Substitutions in a nanobody against MIX23

The target is protein MIX23 from Polyphaga: MENTLQCADFSLFEEMLKNMRRMDDLIINTLNTVIPTDSFHPDGKAACLDLKKQLDDSYTKREDALKHCITVTTNDVRKLKASRENDSNNLQLLKQLKAEQTKLKMLRVELGAEELIKERTTKVFNERCRKYLSGISLP

The starting nanobody, numbered sequentially along its chain, is: QVQLVESGGGLVQAGGSLRLSCAASGSISKFLITGWYRQAPGKQRELVAAINSLGNIYYADSVKGRFTLSRDNAKNTVYLQMNSLKPEDTAVYYCNVIHRGSYWGQGTQVTVSS

Folding the sequences together gives this model.
Amino acid sequence: MENTLQCADFSLFEEMLKNMRRMDDLIINTLNTVIPTDSFHPDGKAACLDLKKQLDDSYTKREDALKHCITVTTNDVRKLKASRENDSNNLQLLKQLKAEQTKLKMLRVELGAEELIKERTTKVFNERCRKYLSGISLP
Amino acid sequence: QVQLVESGGGLVQAGGSLRLSCAASGSISKFLITGWYRQAPGKQRELVAAINSLGNIYYADSVKGRFTLSRDNAKNTVYLQMNSLKPEDTAVYYCNVIHRGSYWGQGTQVTVSS
Repeated sequence: MENTLQCADFSLFEEMLKNMRRMDDLIINTLNTVIPTDSFHPDGKAACLDLKKQLDDSYTKREDALKHCITVTTNDVRKLKASRENDSNNLQLLKQLKAEQTKLKMLRVELGAEELIKERTTKVFNERCRKYLSGISLP
Repeated sequence: QVQLVESGGGLVQAGGSLRLSCAASGSISKFLITGWYRQAPGKQRELVAAINSLGNIYYADSVKGRFTLSRDNAKNTVYLQMNSLKPEDTAVYYCNVIHRGSYWGQGTQVTVSS
């Protein structure tokens, strides 16, 4: 049962995820500051497009990491369940299964949190950038 | 178009220090976000430190307290001072700028031997 080090240790994964989320804070801080009010500031449309790309990339990277570890952990649960069918009185297998099931639950909670973060950051982005991006189809 | 040139990489023993420089062809005070990324063999590229147009700075937890990001607007250069280097810091370090697109330097190798 080989996992990447990141998926096997949930504490390390959670720390990585929290760190990656701080990049969203930097992007939103930038957005809130650079909406121009006079002719010498950067073009608000270009800034909004740049920062939208950064928010999307940041979210995608976190979402991909979470979905990968959910897939790995789901497979580990399946394998442990199969092993217990052949050794139903093995308490070590039961402990391992419960630990992996708990990890899977925690990963799903974190994925739900990511969706709420995306909803929140999208609202902030739209409030600041709507006037610059009206009628533009974003990729 | 923004052109970026990294320098300052090299071989250093664990516990040592290096200072990376990223010289830009444009005014760095106007960049939305400027940052350092690194990529170790077999790993995905990761953000190390970034500074936005306000001067707010982000550090990855693995480098916080050991690395210091700074900029010199007069020289259009961003610096990464790397102290207390560990073998785990071995990577190619890339400078990145967000200003009407995303621009990357060619990278500078940092190797930390035990």

All structures and binding effects described here are computed predictions, not laboratory measurements.

The first mutant is A50V, in the binder's CDR2, where Ala50 only grazes the target's Leu26. Against the parent sequence, A50V likely loses on binding by a wide margin. No reliable pose emerges, so there are no new contacts to inspect. There may be too little room here for a branched side chain.

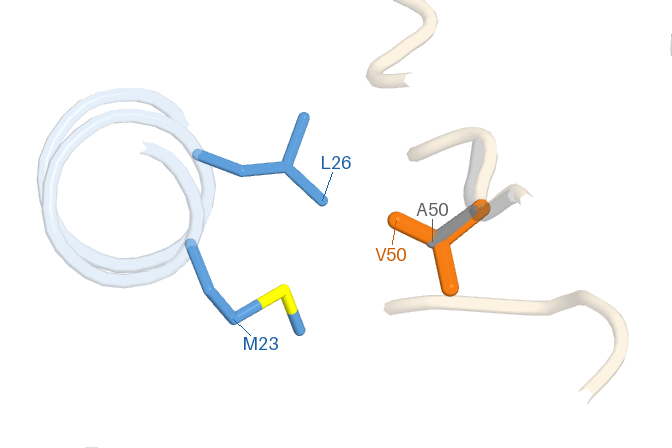
A50V laid onto the parent's pose near target Met23 and Leu26, with the old side chain gray, the new one orange and target residues blue. Only one of the repeated predictions is pictured each time, with dashes for its possible hydrogen bonds; only those that persist from model to model count as bonds in the text.

R100G changes CDR3, where the binder's Arg100 forms a salt bridge with the target's Asp43, rests against Ala46 and hydrogen bonds to Asp50 through its backbone. Following this substitution, the nanobody is predicted to bind much more weakly. Glycine keeps only the backbone bond, and the binder's Leu32 also loses touch with target Leu51. The arginine side chain seems to help anchor the loop.

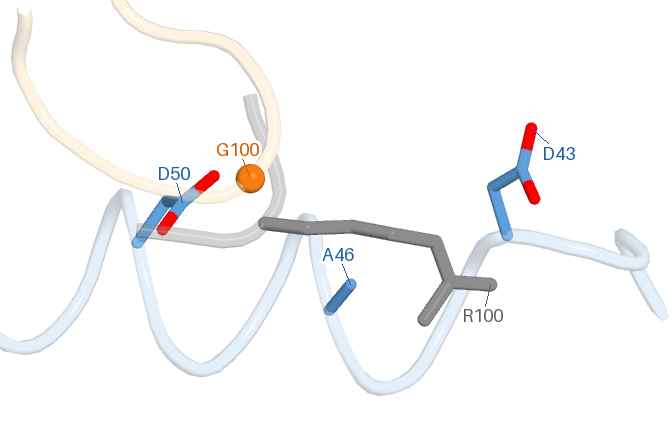
R100G with target Asp43, Ala46 and Asp50.

N52S shortens a CDR2 residue that packs against the target's Leu26 and Thr30 and hydrogen bonds to Asn29 and Thr30. Carrying N52S, the modelled complex appears far less stable than the parent's, and its arrangement is uncertain. Serine can form hydrogen bonds, but its single hydroxyl probably cannot serve both partners as the longer amide does.

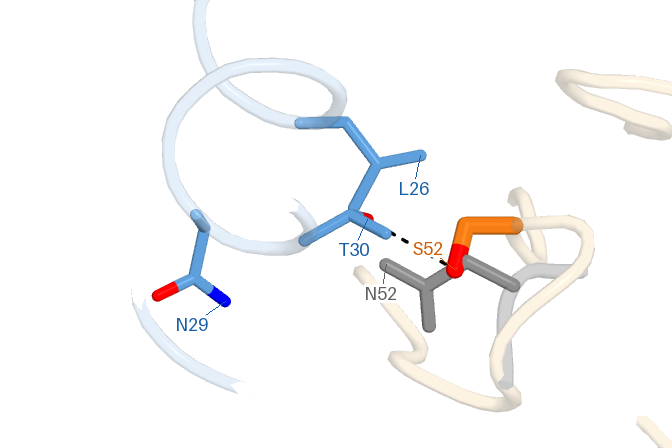
N52S with target Leu26, Asn29 and Thr30.

N52R puts a long, positive side chain in place of the same link to target Asn29 and Thr30. Our model estimates that this greatly diminishes binding, and it cannot place the nanobody with confidence. Extra reach is apparently no help where a compact amide already meets the target helix.

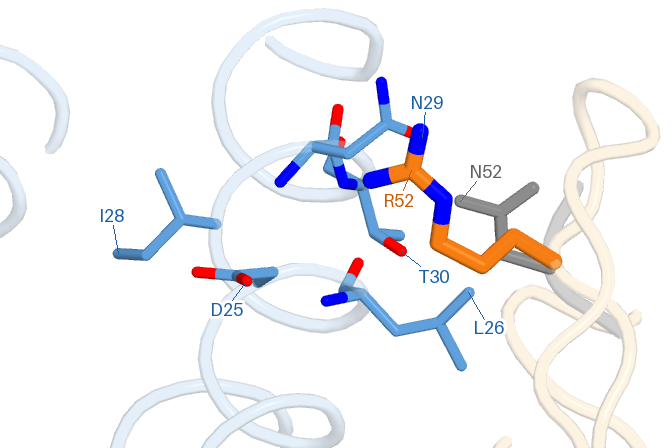
N52R laid onto the parent's pose near target Leu26, Asn29 and Thr30.

A50Q returns to the binder's alanine at the edge of target Leu26. With glutamine in place, the target is predicted to be engaged much worse than by the parent, with no convincing pose. Valine and glutamine differ in polarity but both outsize alanine, which points to crowding as the shared problem.

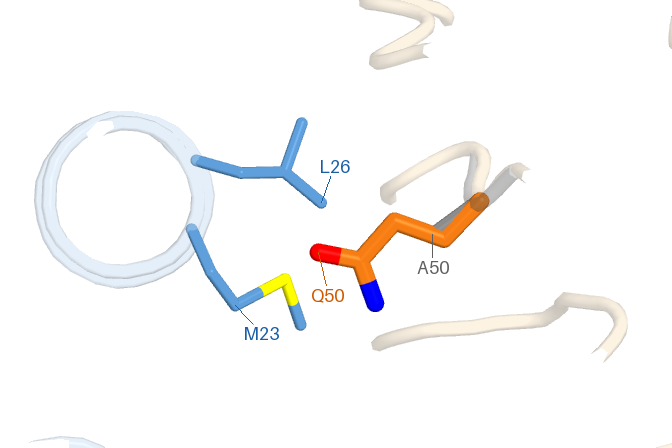
A50Q laid onto the parent's pose near target Met23 and Leu26.

N56M replaces another CDR2 asparagine, this one hydrogen bonded to the target's Asn29. Compared with the parent, the mutant likely loses heavily on binding. The model settles on no clear complex. Methionine has no amide to pair with Asn29, so a nonpolar side chain may leave that target residue short of a partner.

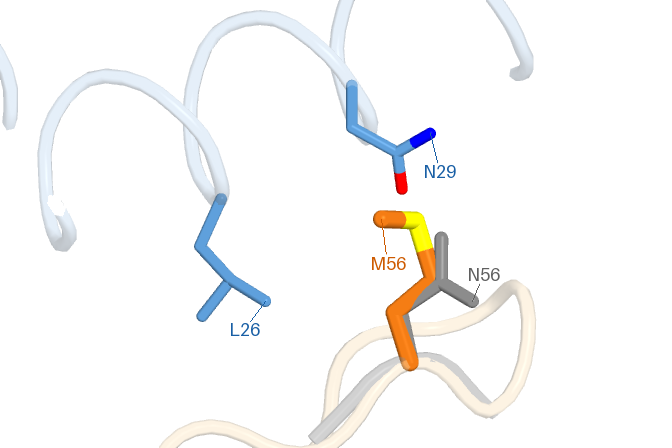
N56M laid onto the parent's pose near target Leu26 and Asn29.

G101P alters the CDR3 glycine whose backbone hydrogen bonds to the target's Asp50. After this substitution, binding is expected to be far weaker, and no dependable pose is found. Proline lacks a backbone NH and restricts the chain's angles, so it could both remove the bond and distort the loop.

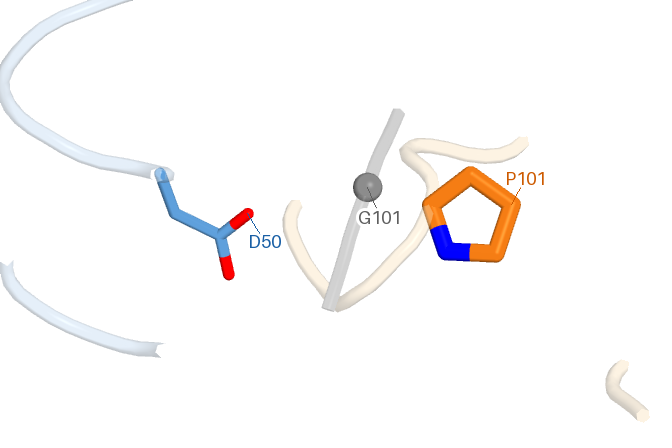
G101P laid onto the parent's pose near target Asp50.

R100I swaps the binder's arginine, which touches target Asp43, Ala46 and Asp50, for a branched hydrocarbon. The computed complex appears much less stable than the parent's. Its geometry is unresolved, but isoleucine, like glycine, cannot form a salt bridge to Asp43, and nonpolar bulk seems a poor replacement.

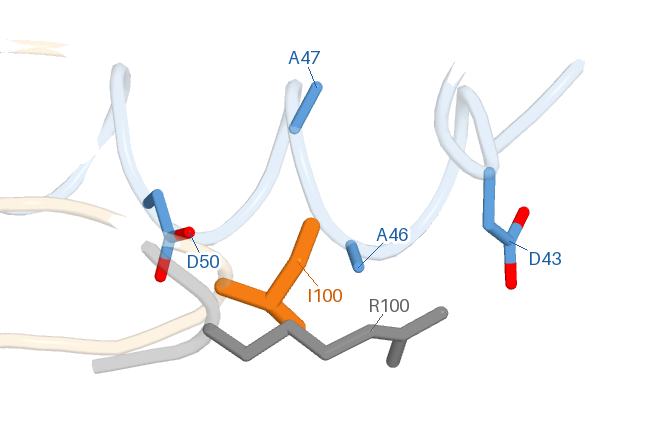
R100I laid onto the parent's pose near target Asp43, Ala46, Ala47 and Asp50.

L32I moves to CDR1, where the binder's Leu32 packs against the target's Thr30, Val34, Ala47, Asp50 and Leu51. Our model estimates that the substitution boosts binding, and this mutant becomes the parent sequence. Ile32 touches just Thr30 and Leu51, while the binder's Asn56 gains packing against target Asn29. The contacts alone do not explain the gain. Isoleucine is as large and nonpolar as leucine but branches closer to the backbone, which may seat the neighboring loops a little better.

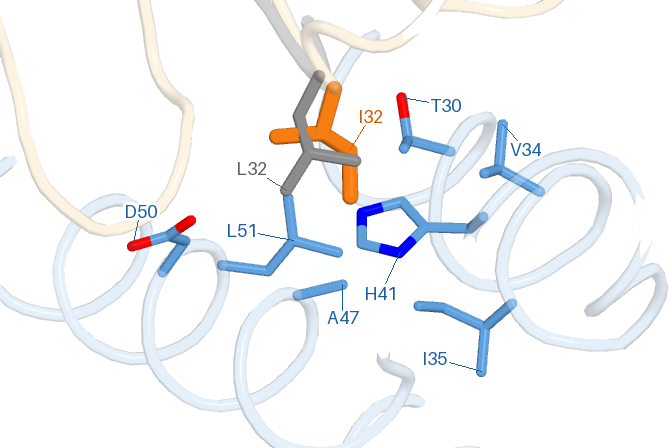
L32I with target Thr30, Val34, Ala47, Asp50 and Leu51.

Y58R changes a CDR2 tyrosine that, in the new parent, lies against the target's Asp25, Leu26 and Asn29. With arginine in place, predicted engagement is far worse than the parent's, and no pose can be trusted. Although Asp25 offers an opposite charge, this stretch of helix seems to prefer a flat ring to a flexible, charged chain.

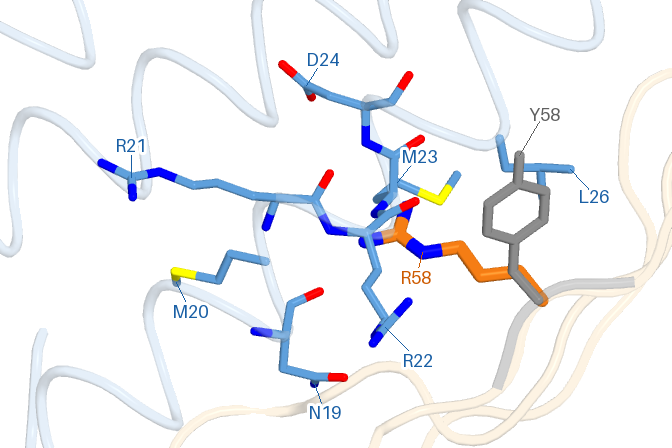
Y58R laid onto the parent's pose near target Arg22, Met23 and Leu26.

I32T replaces the CDR1 isoleucine that packs against target Thr30 and Leu51. Against the parent, it likely loses on binding by a large margin, leaving the nanobody's placement in doubt. Threonine branches at the same carbon but is smaller and polar, which suggests that this site needs hydrophobic bulk and that branching alone is not enough.

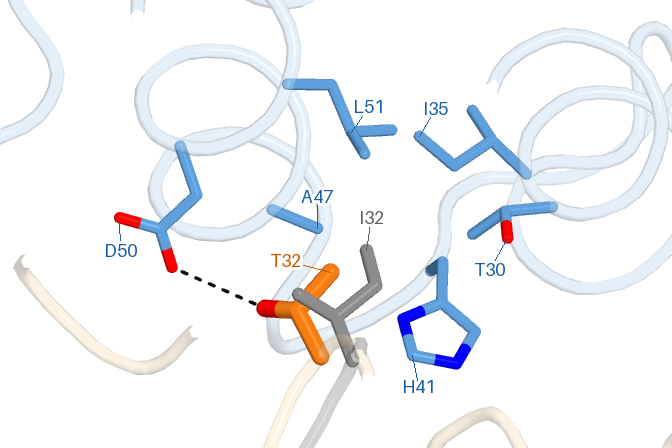
I32T with target Thr30, Ala47, Asp50 and Leu51.

N52A trims the binder's Asn52, which in this parent hydrogen bonds to target Asn29 and Thr30 and packs against the latter. Following the substitution, the nanobody is predicted to bind much more weakly. No credible pose results. A methyl group can make neither hydrogen bond, which probably accounts for the loss.

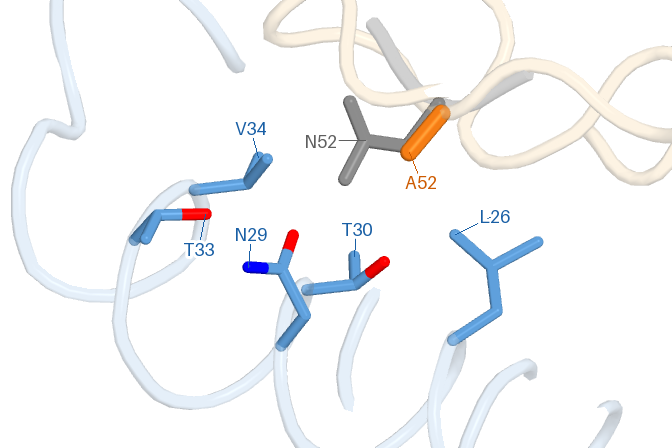
N52A laid onto the parent's pose near target Asn29, Thr30 and Val34.

N52D keeps the shape of that partner for target Asn29 and Thr30 but turns its amide into a carboxylate. Carrying N52D, the predicted complex appears far less stable than the parent's, with no well-defined arrangement. Aspartate cannot donate a side-chain hydrogen bond, and its charge is costly to bury. Taken with serine, arginine and alanine, this suggests that the site needs both the size and the neutral amide of asparagine.

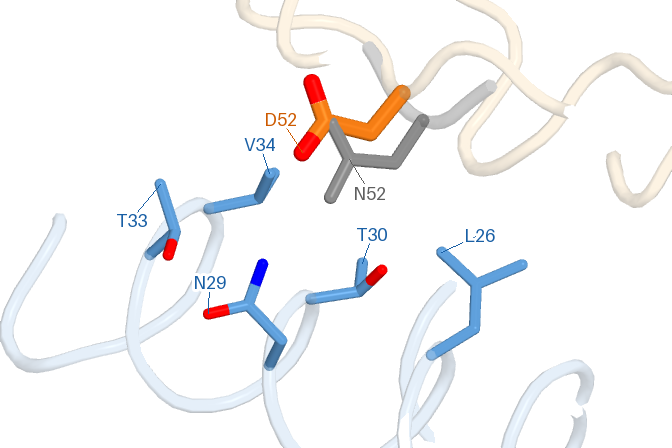
N52D with target Leu26, Asn29 and Thr30.

I98F enlarges a CDR3 residue that packs against the target's Asp50 and Gln54. Our model estimates that it sharply diminishes binding, and offers no reliable picture of the complex. A rigid ring may not fit the space that isoleucine fills against this helix.

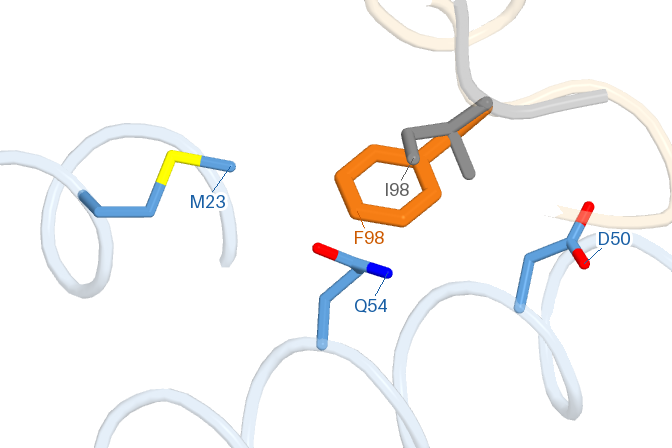
I98F laid onto the parent's pose near target Met23, Asp50 and Gln54.

R100K keeps a positive charge where the binder's arginine pairs with target Asp43, rests on Ala46 and bonds to Asp50. With lysine in place, the target is predicted to be engaged worse than by the parent. The backbone bond to Asp50 survives, but the Asp43 and Ala46 contacts go, and the binder's Ile32 leaves target Thr30. The loss is milder than those seen earlier with glycine and isoleucine, so charge may help, but arginine's reach and broad guanidinium group seem necessary for the salt bridge.

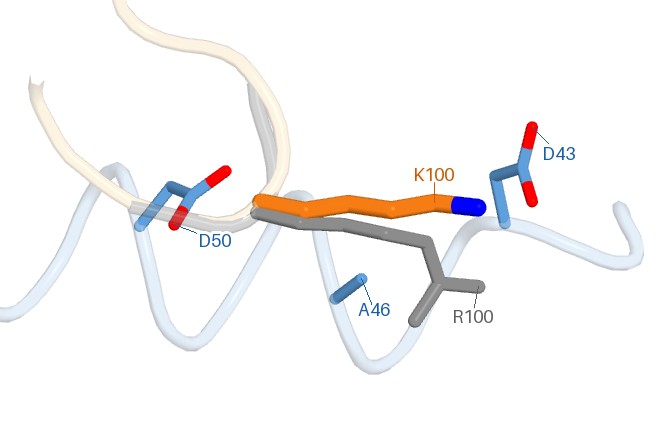
R100K with target Asp43, Ala46 and Asp50.

G101F adds a ring to the CDR3 glycine that hydrogen bonds to target Asp50. Set against the parent, this mutant likely loses badly on binding, and its pose is uncertain. Phenylalanine retains the backbone NH that proline lacks, so the two results together suggest that the loop needs glycine's small size or flexibility.

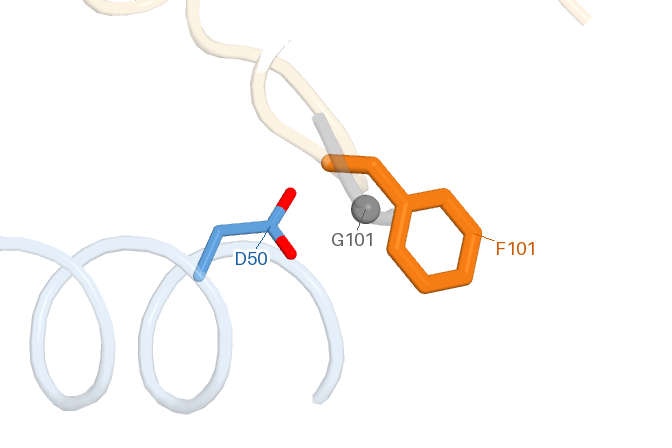
G101F with target Asp50.

I98V removes one carbon from the binder's side chain lying against target Asp50 and Gln54. Following this substitution, the nanobody is expected to bind more weakly. Valine touches both residues still, so the contacts give no clear cause, though it may fill the space less snugly. With phenylalanine also disfavored, isoleucine looks close to the preferred size.

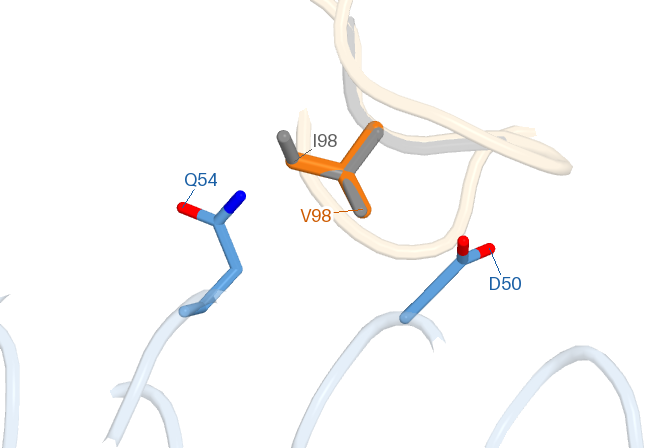
I98V with target Asp50 and Gln54.

Y58F removes the hydroxyl from the CDR2 ring that packs against target Asp25, Leu26 and Asn29. Carrying Y58F, the modelled complex appears more stable than the parent's, and the substitution is kept. Phe58 touches the same residues, while in the framework Leu47 loses its contact with target Met23 and Asp61 its salt bridge with target Arg22. These changes do not explain the improvement. Tyrosine's hydroxyl makes no hydrogen bond to the target in the parent, so dropping it may spare the cost of shedding water while preserving the ring.

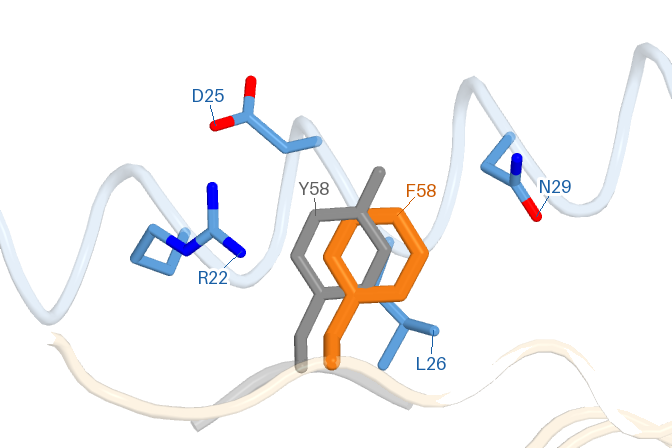
Y58F with target Arg22, Asp25, Leu26 and Asn29.

The best design overall carries L32I and Y58F. It has a confidently modelled interface and is predicted to bind better than the starting nanobody: QVQLVESGGGLVQAGGSLRLSCAASGSISKFIITGWYRQAPGKQRELVAAINSLGNIFYADSVKGRFTLSRDNAKNTVYLQMNSLKPEDTAVYYCNVIHRGSYWGQGTQVTVSS

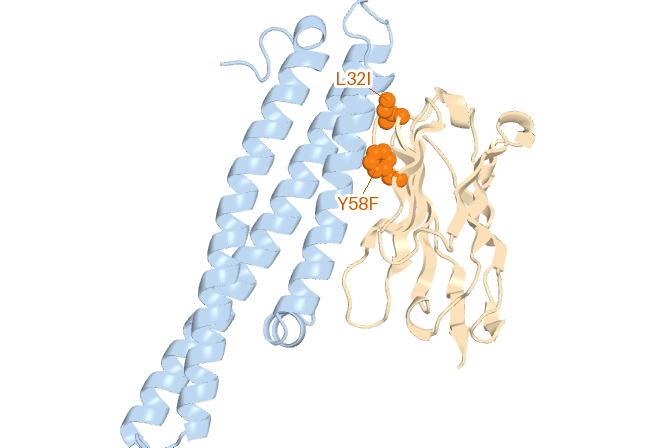
The final complex, with the target pale blue, the binder pale orange and the side chains that differ from the start as orange spheres.

For this target, the predictions favor a binder that closely matches two helical stretches. Along the target's Asp25 to Val34, they favor neutral amides at binder positions 52 and 56, bonding to Asn29 and, between them, Thr30 and Thr33. Position 58 does best with an aromatic ring, preferably phenylalanine, against Asp25, Leu26 and Asn29, and position 50 with a small alanine. Isoleucine at binder position 32 spans the two stretches, touching target Thr30, Ala47 and Leu51.

Along the target's Asp43 to Gln54, the predictions favor arginine at binder position 100 to reach Asp43, glycine at 101 so that the loop's backbone can bond to Asp50, and isoleucine at 98 against Asp50 and Gln54. The final model also shows binder Ile33 on target Leu26, Leu54 on Thr33 and Val34, Leu47 on Asn19 and Arg22, and Asp61 paired with Lys18, though these binder positions remain untested. The predictions argue against adding bulk at 50, 98 or 101, shrinking 98, giving up either amide or the arginine, and putting a small polar residue at 32 or a positive charge at 58. Both predicted gains come from modest changes that keep a side chain's size and packing role nearly intact.